Minibinder edits against the ribosomal silencing factor RsfS

Target, RsfS from Chloroflexota: METAEIARKIVNAALNKQASDILLLDLRDVCSFTDYFVICNGESERQLQAICDEVDNMLAKERISPRRQQGSISSGWVILDLGNIIVHIFAPQQREFYALEDMWDKGSTVVKIL

Starting binder, 73 residues: RKDAREVLDEAEESGVSDDEIFDVLVEALSSIDSPEARKMIRKMREHRREFGAAGLGPILIVGAQLLSMLLRQ

Computed backbone of the complex, before any changes:
């Protein structure tokens, strides 16, 4: 399965749990750290957990193990580093404070869902 | 010679502390004359104040990612 297909499945997994402010960026032309950047929001700790669980379930079905997982639901910021894809799951305050999409604005937007 | 992802991965495998990785990333970003690098350093320092050394993981990944992007320019 190609990396772009995996990234789209992650977006769909987040959507299945009603994540909002979803952004999928193609970074292959701007940095070597990763190929794709997925950012999304959950409005509550319960929803953040549901989004994380749905993404974890999708990755397990595809036999993908994250290289690392950092952050926490309680901090409002969870990172899943898959190598070729980095996934950020934010509470709204943390999404706004870190404003990661502003720093990678030269990437190509593949998906944007408000 | 190594990209920022390889540096991060090797530091973690070698047991380098998150505080040491933080300092290296701040130094590398400081050497780049860029508004984005300065903004990231500020966010990294604010994050460290809020979460301490044990909570640095997320901001270290993001800092390394931005460094990789800026070095490519």
């Amino acid at each position: 399965m190609e990396t772009a297909e995996i990234a789209r499945k992650i977006v769909n997994a987040a959507l299945n749990k009603q994540a909002s402010d979803i952004l999928l960026l193609d970074l292959r032309d701007v940095c070597s750290f990763t190929d794709y950047f997925v950012i999304c929001n959950g409005e509550s700790e319960r929803q953040l957990q549901a989004i994380c669980d749905e993404v974890d379930n999708m990755l397990a079905k595809e036999r993908i193990s994250p290289r690392r997982q950092q952050g926490s639901i309680s901090s409002g910021w969870v990172i899943l580093d898959l190598g070729n894809i980095i996934v950020h799951i934010f509470a709204p305050q943390q999404r706004e404070f870190y404003a990661l999409e502003d720093m990678w604005d030269k990437g190509s937007t593949v998906v944007k869902i408000l | 010679r190594k990209d920022a992802r390889e540096v991060l991965d090797e530091a973690e495998e070698s047991g380098v502390s998150d505080d040491e990785i933080f300092d290296v990333l701040v130094e590398a970003l400081s050497s780049i004359d860029s508004p984005e690098a300065r903004k990231m350093i500020r966010k990294m320092r604010e994050h460290r104040r809020e979460f301490g050394a044990a909570g640095l993981g997320p901001i270290l990944i993001v800092g390394a990612q931005l460094l990789s992007m800026l070095l490519r320019q």

The site on RsfS included a hydrophobic surface (F33, W77, I79, F97, Y98, L100, M103, W104), a charged patch (R67, R68, D81) and the loop around C31. The binder lay against it with helices 1, 3 and 4. All structures and effects here came from structure prediction, and no binding was measured. Each mutant was compared with the parent sequence, meaning the best design up to that point.

1. H47N changed a helix 3 histidine that packed on target W77 and hydrogen-bonded to Y98. Predicted binding was weaker, and the edit was dropped. Asparagine kept the hydrogen bond but lost W77, suggesting that the ring's packing mattered in its own right.

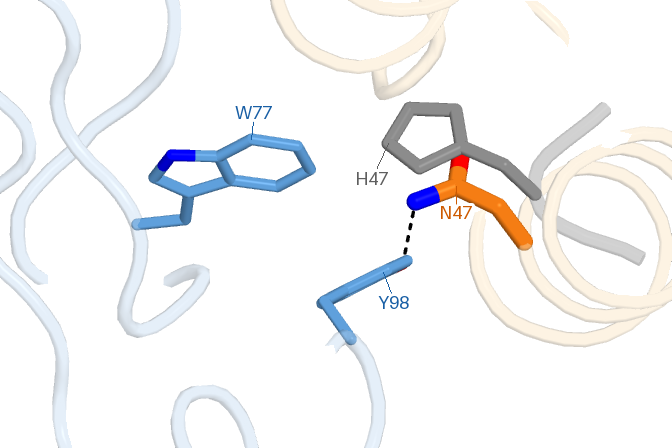
H47N beside target W77 and Y98, with the old side chain in gray, the new one in orange and target residues in blue. In every panel, a dashed line is a polar contact in that particular model; only those that persist from model to model count as bonds in the text.

2. R72L replaced a helix 4 arginine that lay against target V30 and C31 and hydrogen-bonded to the backbone of R28 and C31. The mutant ranked about level with the parent sequence, which stayed in place. Leucine kept only the C31 packing, so the hydrogen bonds apparently added little.

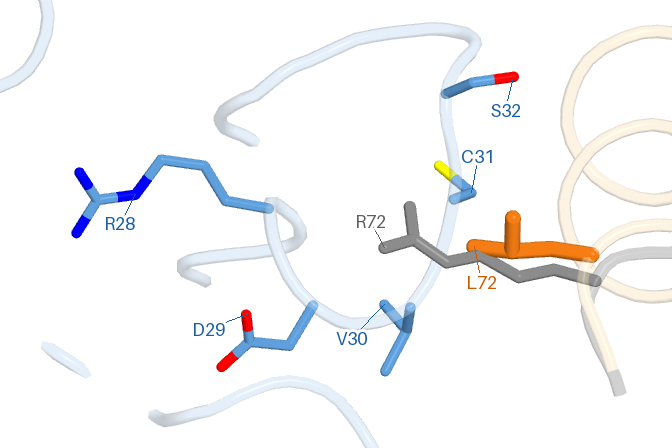
R72L and the target loop from R28 to S32.

3. S68T added a methyl group to a helix 4 serine that hydrogen-bonded to target S32 and the F33 backbone and packed on F33. The edit was predicted to weaken binding and was not kept. Threonine only grazed S32, and binder I61 and A64 also lost F33. The branched side chain probably did not fit this close to the loop.

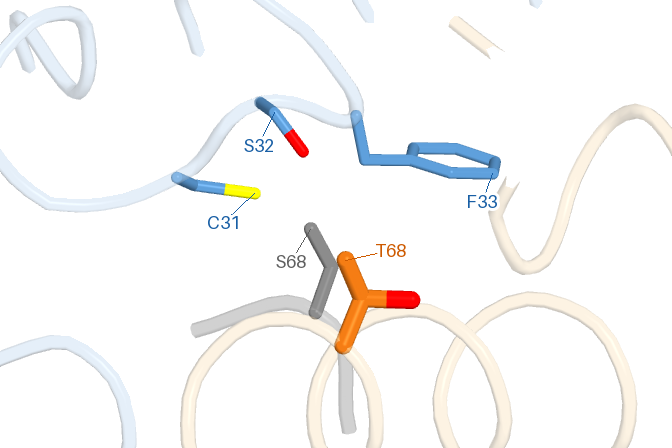
S68T next to target C31, S32 and F33.

4. K43Q altered a helix 3 lysine that packed on target Y98 and M103 and hydrogen-bonded to the backbone of F97 and Y98. This mutant ranked lower and was set aside. Glutamine retained just the bond to Y98, and binder R72 lost its backbone hydrogen bonds. The missing packing at position 43 was a plausible cause.

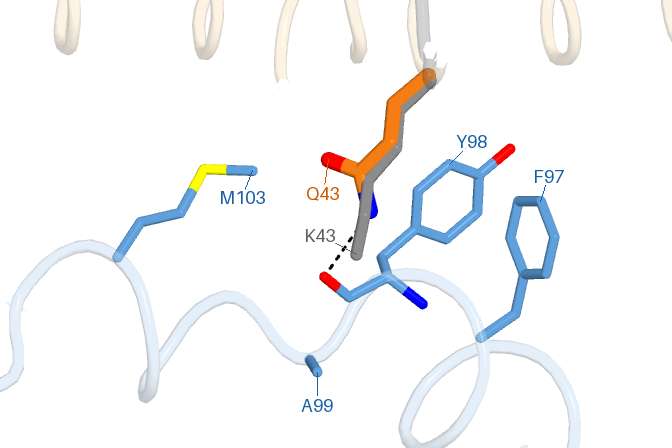
K43Q with target F97, Y98 and M103.

5. R72N put a short amide in place of the arginine that reached target R28, V30 and C31. Predicted binding was essentially unchanged, and arginine was retained. Asparagine hardly reached V30 and C31, while binder Q65 gained contact with target F37. As with leucine, the result suggested a tolerant position at the edge of the site.

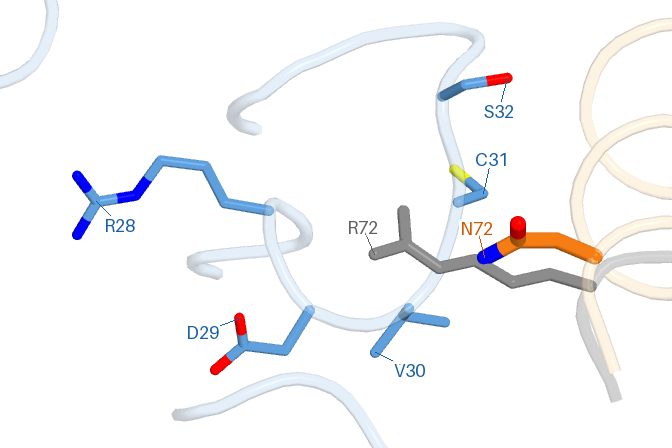
R72N alongside target residues R28 to S32.

6. P58V replaced a helix 4 proline nestled against target Q70, G71, W77 and I79. The mutant ranked below the parent sequence and was discarded. Valine kept these contacts except for G71. Proline's compact ring may have fitted the surface better, or helped set the local shape of the helix.

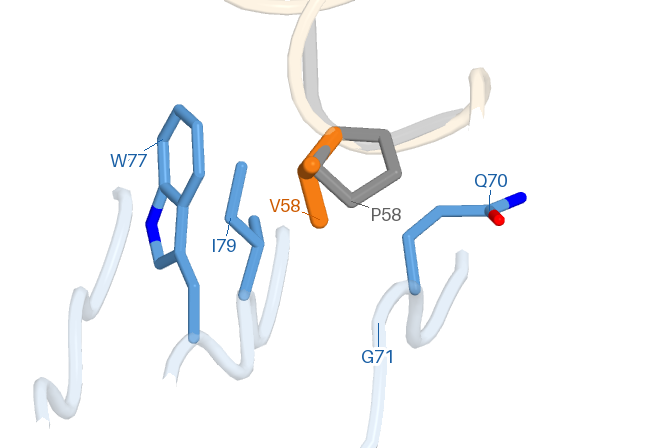
P58V among target Q70, G71, W77 and I79.

7. M40G removed a helix 3 side chain that rested on target M103. Predicted binding weakened, so methionine stayed. Glycine made almost no contact, and binder K39 and K43 lost their packing on M103 too. The edit likely uncovered a hydrophobic patch, and glycine may also have loosened the helix.

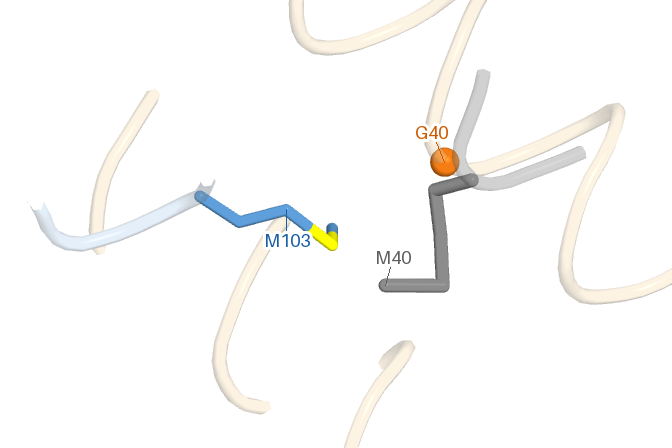
M40G opposite target M103.

8. E12Y exchanged a helix 1 glutamate, which formed a salt bridge with target R68, for tyrosine. The mutant ranked higher and became the parent sequence. Tyrosine packed on R68, although binder D9 now sat near the like-charged target D81 and binder L66 lost M103. An aromatic ring can lie along an arginine side chain, which may have been worth more than an exposed salt bridge.

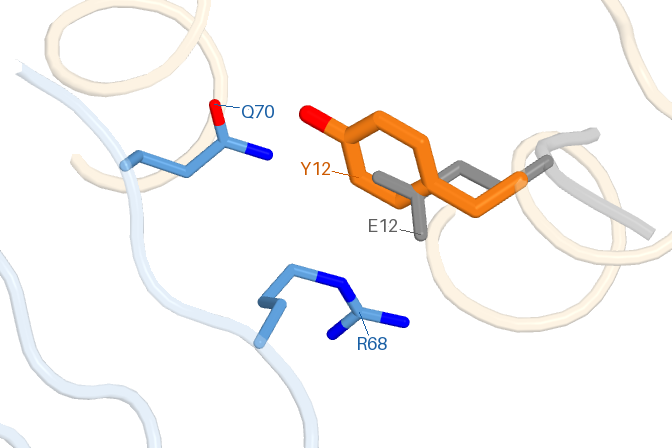
E12Y near target R68 and Q70.

9. E36K reversed the charge of a helix 3 residue that had no stable contact with the target. It was predicted to strengthen binding and was carried forward with E12Y. Lysine formed a salt bridge with target D105, packed on M103 and hydrogen-bonded to the M103 backbone. Binder L66 regained M103, while S68 lost its bond to the target F33 backbone. A long, positive side chain seemed to suit this acidic edge.

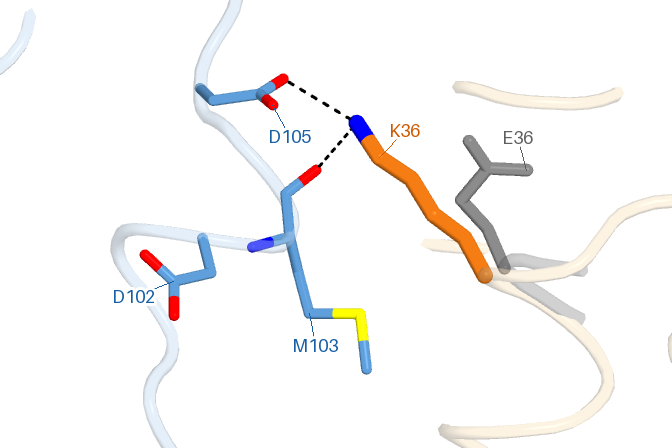
E36K with target D102, M103 and D105.

10. V62L lengthened a helix 4 valine that packed on target W77, L100 and W104. Predicted binding was much weaker, and the parent sequence stood. Leucine touched the same residues, so the contacts did not explain the drop. The pocket may have been too tight for the larger side chain.

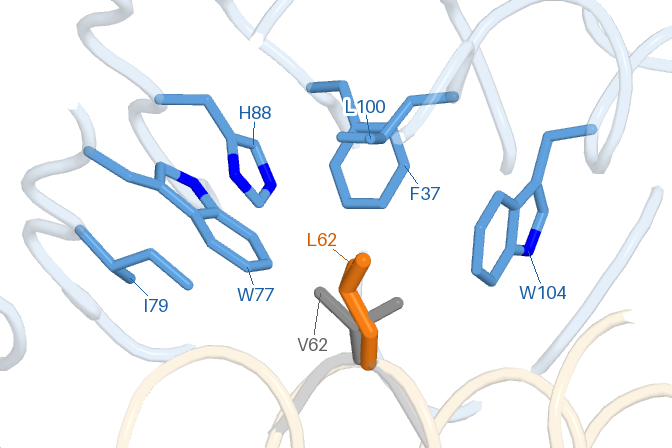
V62L surrounded by target residues including W77, L100 and W104.

11. I61P placed proline where a helix 4 isoleucine spanned target F33, R68, Q70 and I79. The mutant ranked far lower and was dropped. Proline reached only Q70, and binder V62 lost target L100, although binder Y12 and the G57 backbone gained hydrogen bonds to Q70. Lost hydrophobic packing and a distorted helix probably both contributed.

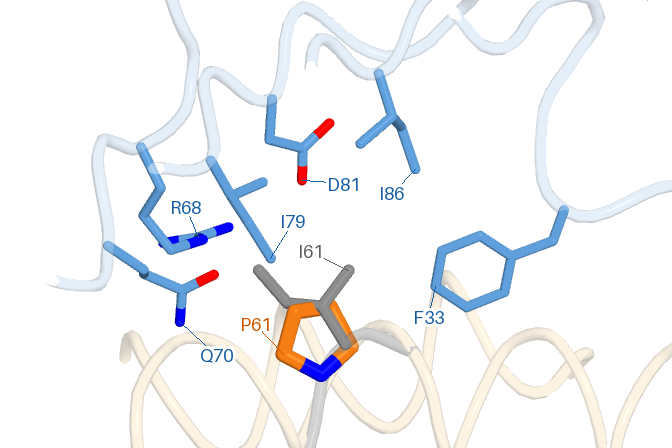
I61P facing target F33, R68, Q70 and I79.

12. P58N introduced a polar side chain at the proline that contacted target Q70, G71, W77 and I79. It was predicted to weaken binding and was not adopted. Asparagine packed on Q70, W77 and I79 and hydrogen-bonded to the backbone of G71 and W77, but binder Y12 and I61 lost target R68. Like valine, it no longer packed on G71, again pointing to proline's shape as the useful feature.

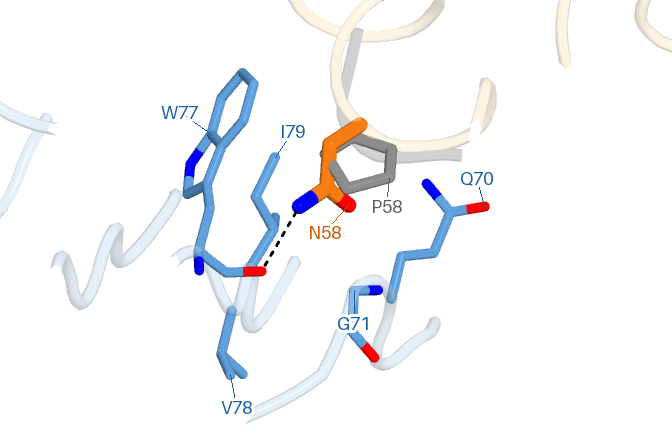
P58N beside target Q70, G71, W77 and I79.

13. G57H added a ring at a helix 4 glycine that only brushed target Q70. The mutant fell well below the parent sequence in rank, and glycine was kept. Histidine packed on Q70 and hydrogen-bonded to it, but binder I61 lost target R68 and binder S68 lost its bond to target S32. The added bulk may have shifted the helix.

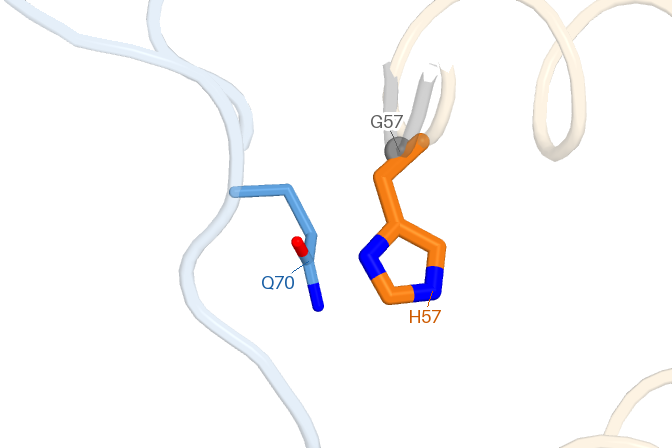
G57H and target Q70.

14. K43H changed the lysine that, in the parent sequence, packed on target F97, Y98 and M103 and hydrogen-bonded to the F97 backbone. Predicted binding stayed about the same, and the edit was not carried forward. Histidine lost the hydrogen bond and M103 but still packed on F97 and Y98. Since glutamine had lacked such packing, contact with these rings seemed to matter more than charge.

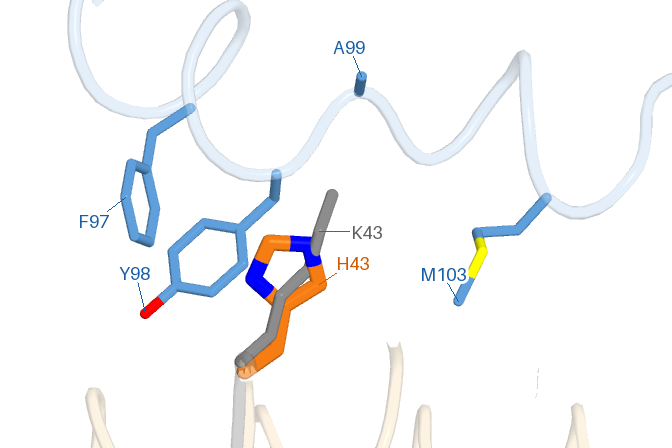
K43H near target F97, Y98 and M103.

15. M69Y replaced a helix 4 methionine lying against target V30, C31 and W104. The mutant ranked lower, leaving the parent sequence unchanged. Tyrosine kept V30 and W104 but lost C31. A rigid ring probably followed this surface less well than flexible methionine.

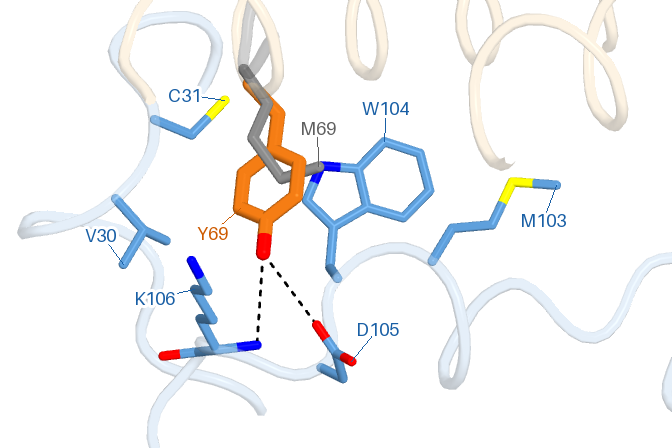
M69Y with target V30, C31 and W104.

16. Q65A shortened a helix 4 glutamine that packed on target F33, F37 and W104. Predicted binding was much stronger, and the edit was kept. Alanine still touched F33 and W104. Binder S68 regained its bond to the target F33 backbone and binder H47 gained packing on target Y98, though binder K43 and M69 lost target M103 and V30, respectively. Removing a polar amide from this aromatic pocket likely eased crowding and avoided the cost of burying it.

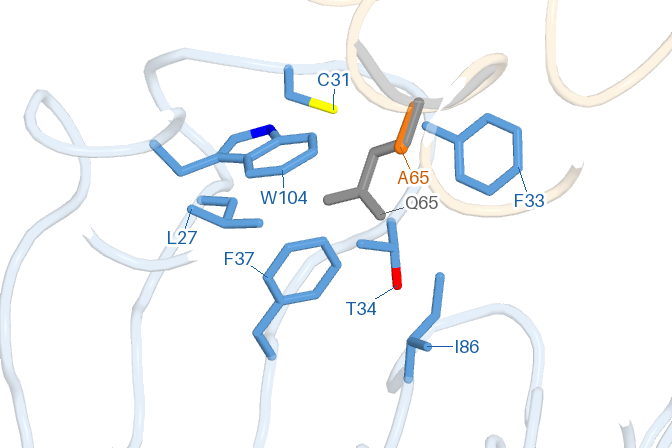
Q65A among target residues including F33, F37 and W104.

The best design combined E12Y, E36K and Q65A. It ranked far higher than the starting binder, and its interface was predicted with confidence.

Final binder: RKDAREVLDEAYESGVSDDEIFDVLVEALSSIDSPKARKMIRKMREHRREFGAAGLGPILIVGAALLSMLLRQ

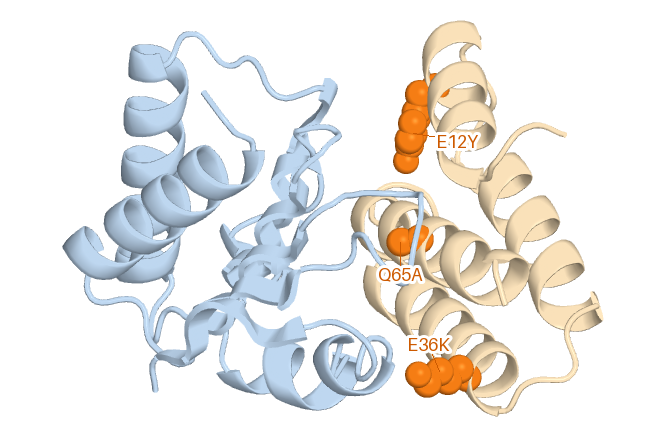
The final complex, with the target in pale blue, the binder in pale orange and the side chains that differ from the start as orange spheres.

Overall, the predictions favored a closely fitted helix 4 over the target's hydrophobic surface. Binder P58, I61 and V62 covered the region around target W77 and I79, alanine at 65 faced F33 and W104, and flexible M69 reached C31. Binder positions 57 and 68 did best with the small glycine and serine. On helix 3, the predictions favored methionine at 40 against target M103, a side chain at 43 able to pack on F97 and Y98, and histidine at 47 against W77 and Y98. At the edges, they favored tyrosine at 12 on target R68 and lysine at 36 near target D105, while position 72 tolerated both replacements tried.

The changes to avoid were extra bulk at binder positions 57, 62, 65, 68 and 69, proline at 61, loss of proline at 58, and loss of packing at 40, 43 or 47. New hydrogen bonds did not make up for a poorer predicted fit along helix 4.